# Designing a minibinder against a DUF1579 domain-containing protein

A surface that mixes positive charges, negative charges and hydrophobic groups poses an awkward chemical problem. A side chain that attracts one neighbor may repel the next, and covering a nonpolar patch can strip water from a polar group beside it. The target here, a DUF1579 domain-containing protein, presents such a site across its strands and loops.

Target sequence: MDGKSSISRDFDFEFGSWVVRHRRLKERLTGCDEWEEFEGTSETRPVLGGNGNVEDNLLEFPSGAYRAIALRSFDPASQKWAIWWLAATDPHQLDVPVVGSFEDGVGAFYAEDTLRSEPVSVRFLWLHTGTETPRWEQAMSSDGGKTWETNWTMDFRRA

The starting design is a helical minibinder of 88 residues: MTYLEVRRKFSKEGKKLLKEITKVAGDEEKRKELIKKIRKLMRQQKSELADELYKPFDSLVNLIEDEKERKRLRRKLNRIFDKYFGNR

The two are predicted to dock like this:
């Protein structure tokens, strides 16, 4: 037996309804230190018989409300998750998925993408997932993952 | 914000930025070529405009000889694109 599980409960902590405090850098990969903060909500439900989930987000940007989903799917063969983002502001375009897994209570997920026509690496981190206040972070790297600039954080509290 | 609202707001801010750059960019012939390309791209209603549109804007900013103005306008360019096309 290879010890691989056919199901995953890695994202069970996120099921349900949340109030989310968002912080986003105003510029990415320029050395910017100016952030905007705003509130949002999140609602996550299992799909795909339990090896997937959908998170429905409302983000209250100062410039106007923004809706998006995160779609997540676990592959038992690789033991990894893929995560796609779909925004109502670009409804026929899924982002390049981040792929990764949880180790020791930390979820780390990666993709290769572009920012302003230049290649970048993208990292999601899920932190504090065993607590009442889970945290998500996004970071980007322009040097192949040697250094990372965090450019978006979400702090969750149960609704 | 809907797709149409984002496109409208970006178009308004993008046109304003284009005017600012045009006032200080040198190389009249290359400037005219890039402005024409930018205006054509901005009229298109494509969902994935960001990469196609950023490069000619960046090239136009590179025509600014004054370093202080070039840096200032590049900052504006990056903020507008990150605001409207940076889902990440």
């Amino acid at each position: 037996m290879d010890g691989k599980s056919s199901i995953s409960r890695d994202f069970d902590f996120e099921f349900g309804s949340w109030v989310v405090r968002h912080r986003r850098l105003k510029e990415r990969l320029t050395g910017c230190d100016e952030w905007e903060e705003f509130e949002g909500t999140s609602e996550t439900r299992p799909v795909l018989g339990g090896n997937g989930n959908v998170e429905d987000n409302l983000l209250e940007f100062p410039s106007g409300a923004y809706r998006a989903i995160a779609l997540r799917s676990f592959d038992p063969a690789s033991q990894k998750w893929a995560i796609w983002w779909l925004a109502a502001t670009d409804p026929h375009q899924l982002d390049v998925p981040v792929v990764g897994s949880f180790e020791d209570g930390v979820g780390a997920f990666y993709a290769e993408d572009t920012l302003r026509s230049e290649p970048v690496s993208v990292r999601f981190l899920w932190l504090h997932t065993g607590t009442e206040t889970p945290r998500w972070e996004q970071a980007m790297s322009s040097d192949g993952g040697k250094t990372w600039e965090t450019n978006w954080t979400m702090d969750f509290r149960r609704a | 914000m809907t797709y149409l609202e984002v496109r409208r707001k970006f178009s308004k801010e993008g046109k304003k930025l284009l005017k600012e750059i045009t006032k200080v960019a040198g190389d009249e012939e290359k400037r005219k070529e890039l402005i024409k390309k930018i205006r054509k791209l901005m009229r298109q209603q494509k969902s994935e405009l960001a990469d196609e549109l950023y490069k000619p804007f960046d090239s136009l900013v590179n025509l600014i000889e004054d370093e202080k103005e070039r840096k200032r306008l590049r900052r504006k360019l990056n903020r507008i694109f990150d605001k409207y096309f940076g889902n990440r």

All structures and binding effects described here are computed predictions that only experiments could confirm. Each design is made from, and compared with, the working design, meaning the best one so far.

## Helix 1 and the C-terminal tail

Design 1 carries V6F and is predicted to bind more tightly than the start. Position 6, in the binder's helix 1, rests against target T89 both before and after the mutation. Since the partner is the same, the gain may come from the phenyl ring covering that loop residue more fully than valine does. V6F enters the working design.

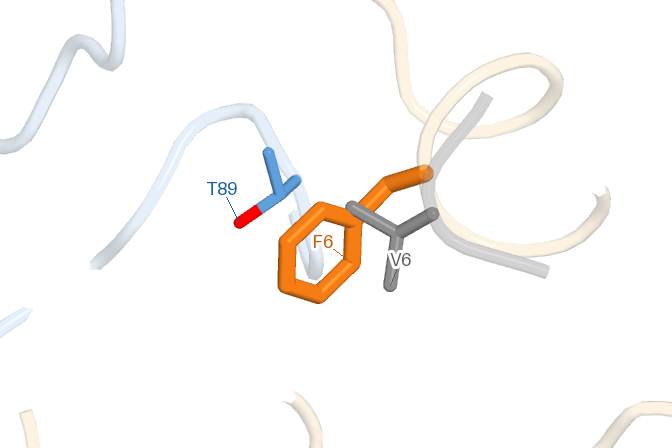
V6F beside target T89, with the old side chain in gray, the new one in orange and the target in blue. Dashes in these pictures mark polar contacts in a single prediction; the text counts only contacts that most of the models share.

In design 2, D82E+G86L+R88H is predicted to be tolerated, with no clear gain, and is not kept. In helix 4, binder E82 retains the salt bridge to target R116 and adds one to R28. In the tail, L86 reaches the rings of target F61 and Y66, while H88 hydrogen-bonds to target D113. Losses elsewhere may offset these additions, including the hydrogen bonds from binder K9 to the target S63 backbone and from binder N78 to target R116.

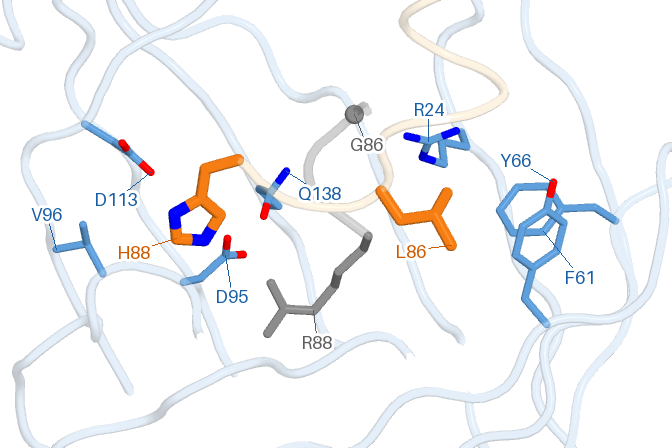
R88H and G86L near target F61, Y66, D95 and D113, with the old binder laid onto the new pose.

## Helix 4 and the charged loop

Design 3, the single mutation R79H, is predicted to be severely damaging and is dropped. Binder R79, in helix 4, lies along target K26 and E27 and forms salt bridges with E27 and E34, despite the nearby positive charge of K26. Histidine is shorter and mostly neutral, so it plausibly replaces neither the charge pairing nor the fit. The mutant cannot be placed reliably on the target, so its own contacts are unknown.

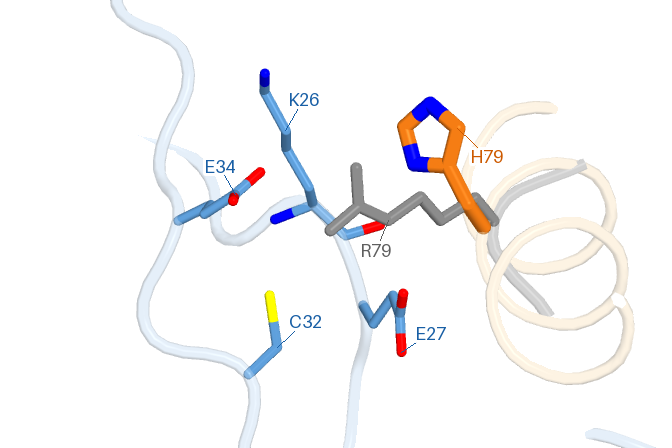
R79H with target K26, E27, C32 and E34.

With M1N+D51L+R79N, design 4 scores far below the working design and is discarded. Before mutation, binder M1 lies against target G64 and shares a backbone hydrogen bond with A65, while D51, in the binder's helix 3, hydrogen-bonds to target T114 and S117. Leucine has no side-chain group for such bonds, and asparagine at 79 cannot form salt bridges. No dependable complex emerges, and the loss cannot be assigned to one mutation.

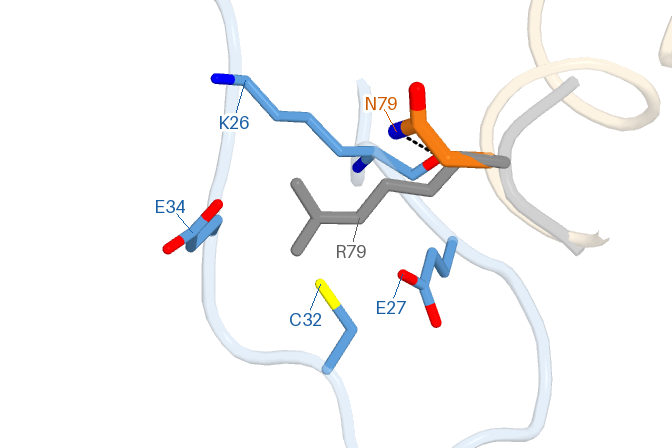
R79N alongside target K26, E27 and E34.

F6Q+D51H+R79E, design 5, is expected to reduce affinity sharply and is not retained. The mutations alter the binder residues that meet target T89, the T114 and S117 pair, and the charged loop around E27. Glutamate at 79 would bring a negative charge toward target E27 and E34, making repulsion a reasonable suspect. With an uncertain binding mode and three simultaneous changes, that remains an inference.

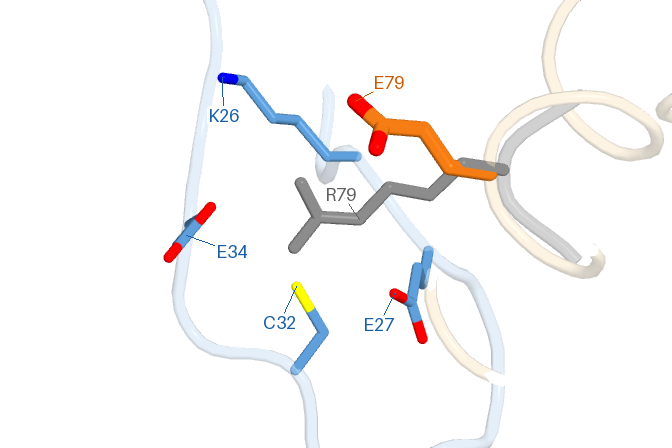
R79E and the target loop residues K26, E27, C32 and E34.

## The tail and the adjoining face of helix 4

Design 6 introduces N87I and scores about level with the working design, which stays as it is. Binder N87 only grazes target R28 and D95, and isoleucine is just as loosely engaged with those residues and Q138. Binder R88 also loses its backbone hydrogen bond to target R28. A hydrophobic side chain generally helps when it is buried, and this tail arrangement seems to offer it little cover.

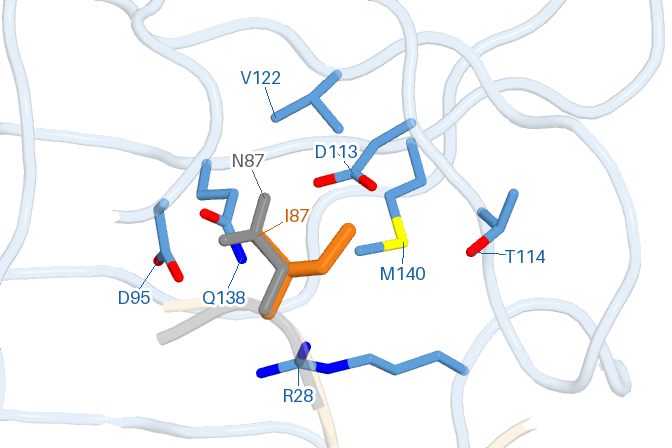
N87I amid target residues including R28, D95 and Q138.

For design 7, F6Q+E48S+R79I leaves the modelled interaction essentially unchanged and is not adopted. Binder Q6 still meets target T89, and position 48 remains at the fringe of target Q93. Binder I79 gives up the arginine's salt bridges but stays against target E27. Meanwhile, binder R75 pairs with target E34 and binder N78 hydrogen-bonds to E27, which suggests that neighbors on helix 4 can take over the polar work of position 79.

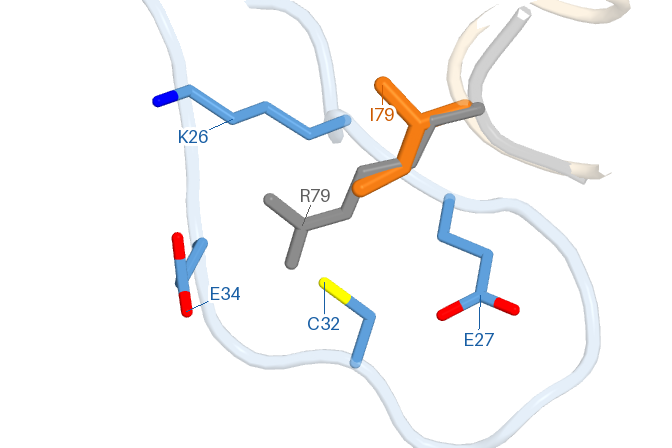
R79I facing target K26, E27, C32 and E34.

Design 8 combines K83Y+G86Q+N87I and is expected to enhance affinity. All three binder positions go from marginal contact to definite engagement. The ring of Y83, in helix 4, meets target F61, and the residue hydrogen-bonds to target S63, a pairing suited to tyrosine's mixed character. Binder Q86 settles against target R28 and L115. Binder I87 now lies against target W85, D90 and D95, with a backbone hydrogen bond to W85.

N87I alone made no difference, so the benefit appears to require at least one of its companions, perhaps through a change in how the tail sits. All three mutations join V6F in the working design.

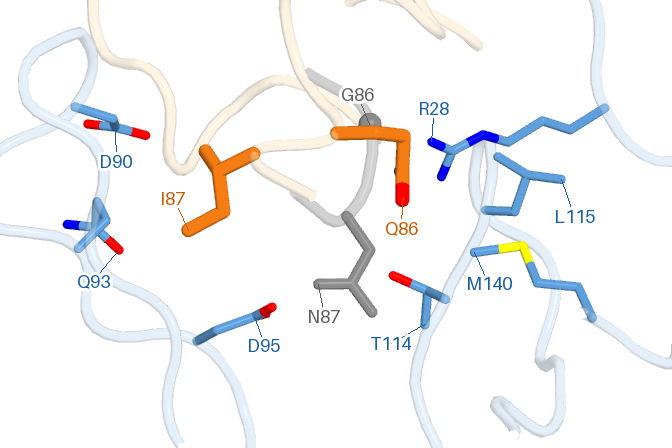
N87I and G86Q near target R28, D90, D95 and L115, with the old binder superposed on the new pose.

The modelled interaction gets much weaker in design 9, R75Y+D82I+Y83H, which is set aside. In the working design, binder R75 touches target E27, and binder D82 hydrogen-bonds to the target R28 backbone while pairing with R116. An isoleucine side chain can make neither polar interaction, and histidine at 83 may not span target F61 and S63 as tyrosine does. These explanations are tentative because the mutant has no trustworthy placement.

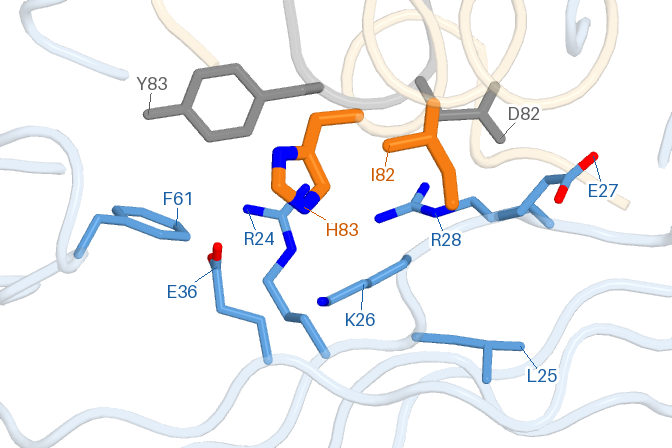
D82I and Y83H near target E27, R28 and F61, with the variant laid onto the earlier design's pose.

## Loop contacts of helices 1, 3 and 4

K9T alone makes design 10, which is predicted to bind far more weakly. Binder K9 reaches from helix 1 to hydrogen-bond with the backbone of target S63. Threonine finds no lasting partner on the target, and a new contact between binder M1 and S63 does not compensate. The likely issue is reach, since threonine can also donate a hydrogen bond but holds its hydroxyl close to the helix. K9 stays.

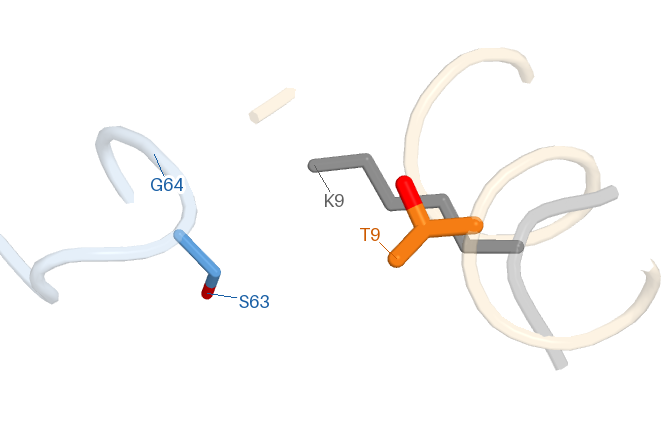
K9T next to target S63 and G64.

Design 11, F6L+D51W+R88A, scores far below the working design and goes no further. At this stage binder R88 is extensively engaged, forming salt bridges with target D95 and D113, lying against W85 and F124, and hydrogen-bonding to Q138 and the V96 backbone. Alanine removes both the charge and the reach. That is a plausible cost, but the bulky W51 or the smaller L6 may also contribute, and no reliable complex is available to distinguish them.

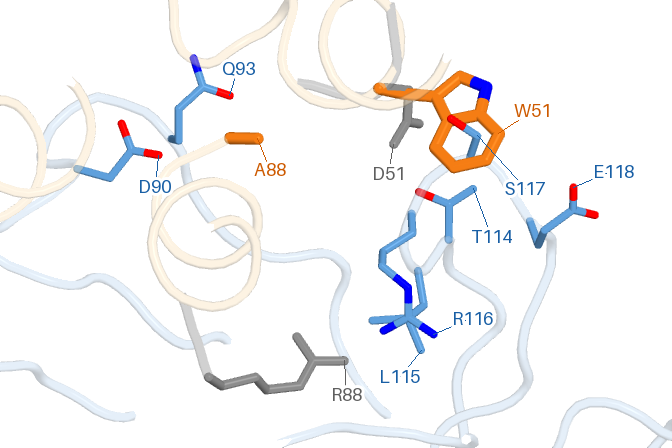
R88A and D51W with target D90, Q93, T114 and S117, the variant being overlaid on the earlier design's pose.

In design 12, D51T+P56A+R79I is predicted to be advantageous. Binder T51 stays against target S117 without the aspartate's hydrogen bonds. Binder I79 rests on target K26 and E27, shedding the salt bridges but also the like charge beside K26, and binder D82 gains closer contact with target R116. Position 56 has no persistent target contact either way, although replacing proline with alanine could steady helix 3. The individual contributions are unresolved, and all three mutations are carried forward.

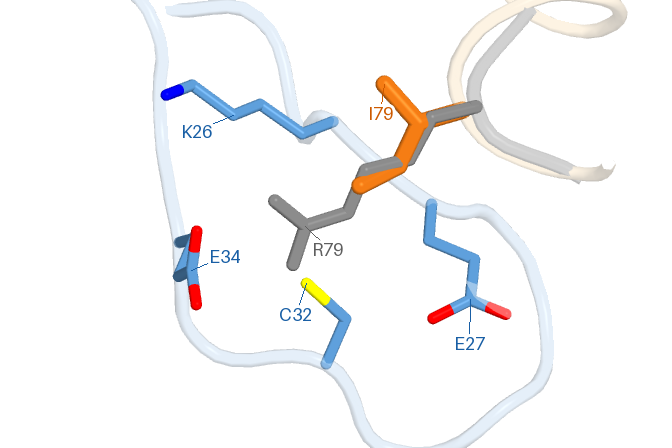
R79I beside the target loop bearing K26, E27 and E34.

Design 13 makes the conservative mutation D82E, which is expected to reduce affinity. Glutamate keeps the bonds to target R116 and the R28 backbone, and adds a salt bridge to R28. However, binder T51 leaves target S117, binder N78 loses its hydrogen bond to target R116, and binder I79 leaves target E27. The extra methylene may shift the binder enough to trade local gains for wider losses, much as design 2 traded contacts without benefit. D82 is retained.

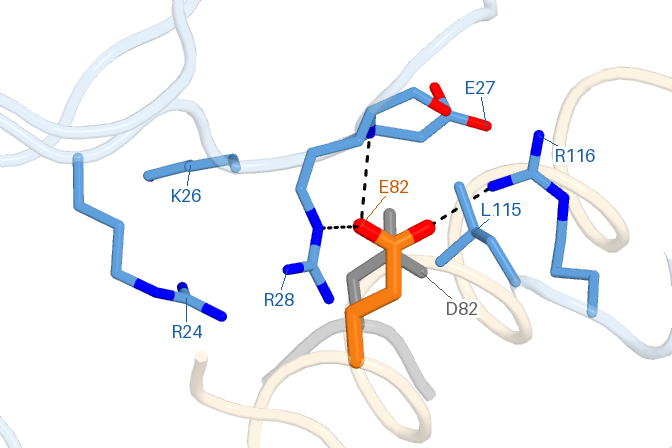
D82E among target R24, E27, R28, L115 and R116.

## The chain ends and the helix faces

M1S+Y83Q+I87N, design 14, is predicted to be tolerated but brings no advantage, so the working design stands. Binder S1 loses the methionine's hold on target G64 and A65. Binder Q83 preserves the hydrogen bond to target S63 but not the contact with F61. Binder N87 keeps the backbone bond to target W85 and adds hydrogen bonds to Y66 and D90. New polar interactions may be balancing the lost nonpolar ones.

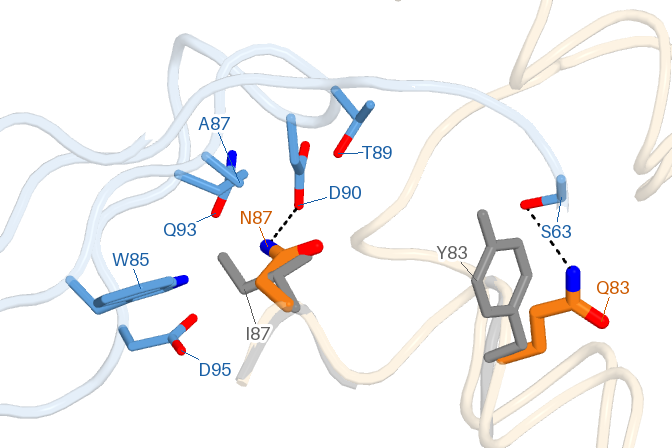
I87N and Y83Q with target S63, W85, A87 and D90.

Design 15 carries K55E+I79G+I87G and is predicted to bind much more weakly, so none of its mutations is kept. Binder E55 remains against target S117 and gains a hydrogen bond to it. In contrast, G79 hardly reaches target K26 and E27, and G87 keeps only its backbone bond to target W85. Glycine removes contact surface and increases flexibility, and within a helix it is usually destabilizing. Either glycine could be costly, as could the charge reversal at 55.

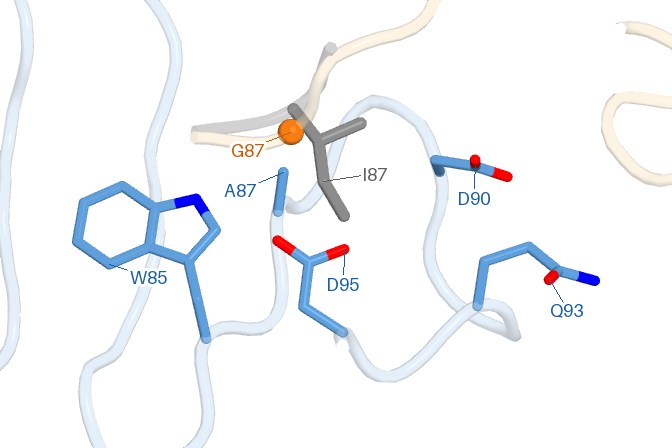
I87G near target W85, A87 and D95.

With I79L as its only mutation, design 16 scores far below the working design. Leucine touches target K26 and E27 just as isoleucine does, so the partners at this position do not explain the drop. The neighboring binder N78, however, loses its hydrogen bonds to target E27 and R116. Isoleucine branches closer to the backbone, and that shape may seat helix 4 in a way that its isomer does not. I79 stays.

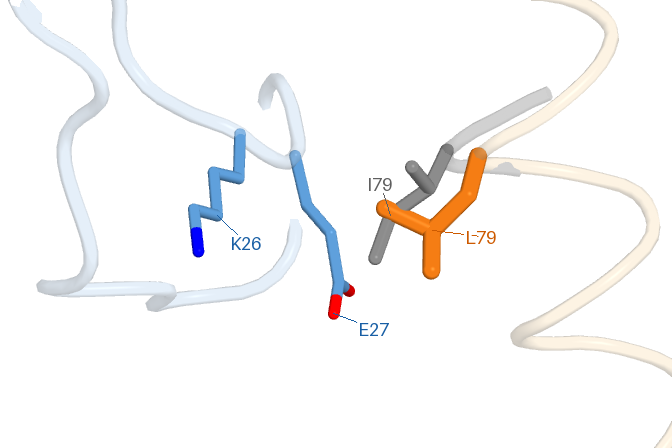
I79L against target K26 and E27.

The modelled interaction gets weaker with Y3W+F6M+R74M, and design 17 is not kept. In helix 1, binder Y3 covers target T89, D90 and P91, whereas tryptophan meets only T89 and P91. Binder M6 still touches T89. Position 74 has no stable target contact before or after, but its neighbor R75 comes away from target E27. Poorer coverage of either target loop could account for the decline.

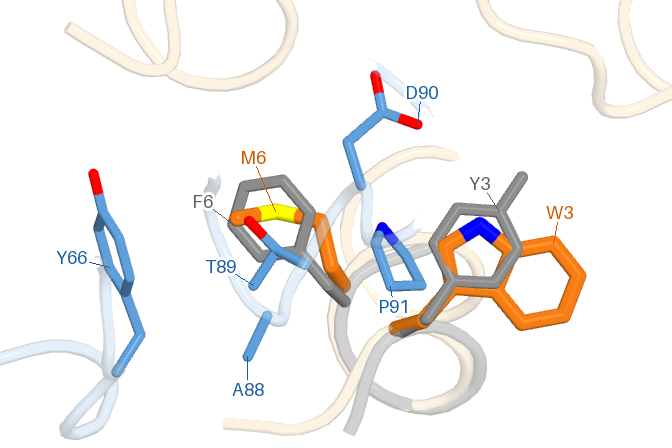
Y3W and F6M near target T89, D90 and P91.

Design 18, N78Y+Q86T+I87P, is predicted to be strongly damaging and is discarded. Binder Y78 touches target T30 and R116 but lacks the asparagine's hydrogen bonds to E27 and R116. In the tail, T86 and P87 preserve backbone bonds to target R24 and W85 while losing contact with target T114, L115, A87 and D95. Binder I79 and D82 also lose some close contacts, suggesting a disturbance along helix 4 that cannot be traced to a single mutation.

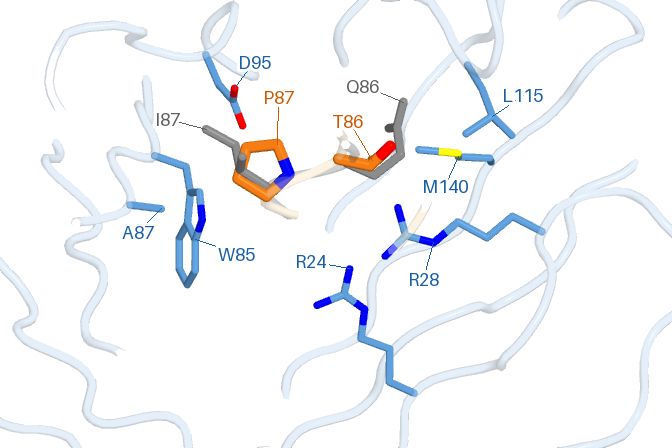
I87P and Q86T with target R24, W85, A87, D95 and L115.

## The whole interface

The best design overall is design 12, which scores far above the start and has a confidently predicted interface. It carries V6F+D51T+P56A+R79I+K83Y+G86Q+N87I.

Final sequence: MTYLEFRRKFSKEGKKLLKEITKVAGDEEKRKELIKKIRKLMRQQKSELATELYKAFDSLVNLIEDEKERKRLRRKLNIIFDYYFQIR

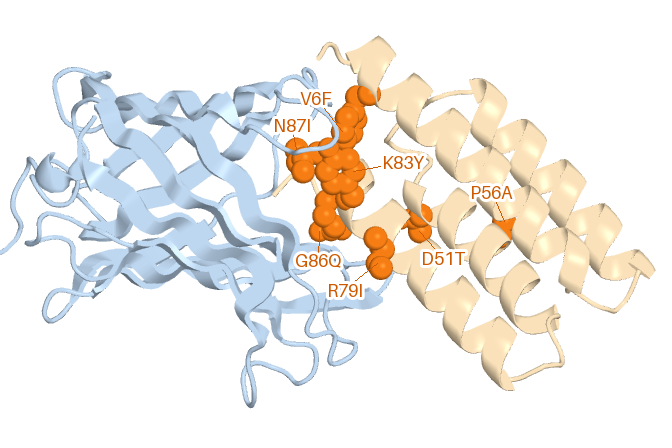
The final complex, with the target in pale blue, the binder in pale orange and the side chains that differ from the start as orange spheres.

The predictions favor a binder that lays helix 4 along the target's charged loops with closely matched side chains. Aspartate at 82 links target R28 and R116, asparagine at 78 hydrogen-bonds to target E27 and R116, and arginine at 75 pairs with target E27 and E34. With those charges met, isoleucine suits position 79, where arginine is also workable.

In the tail, the favored design uses glutamine at 86 to reach target T114 and L115, and arginine at 88 to pair with target D95 and D113 beside the aromatic W85, F124 and W152. Binder Y83 and I87 supply nonpolar contact, although glutamine and asparagine there are tolerated in combination with M1S. Helix 1 does best with aromatic residues at 3 and 6 against the target T89 loop, and with a long hydrogen-bond donor, lysine, at 9. Helix 3 supports the interface through T51, Y54 and K55 against target R116 and S117.

The clearest changes to avoid, each predicted to be damaging on its own, are threonine at 9, histidine or leucine at 79, and glutamate at 82. Combined mutations also caution against glycine at 79 or 87, proline at 87, and removing the polar groups of binder N78, D82 or R88. At this site the predictions favor side chains whose length and shape preserve their neighbors' contacts as well as their own.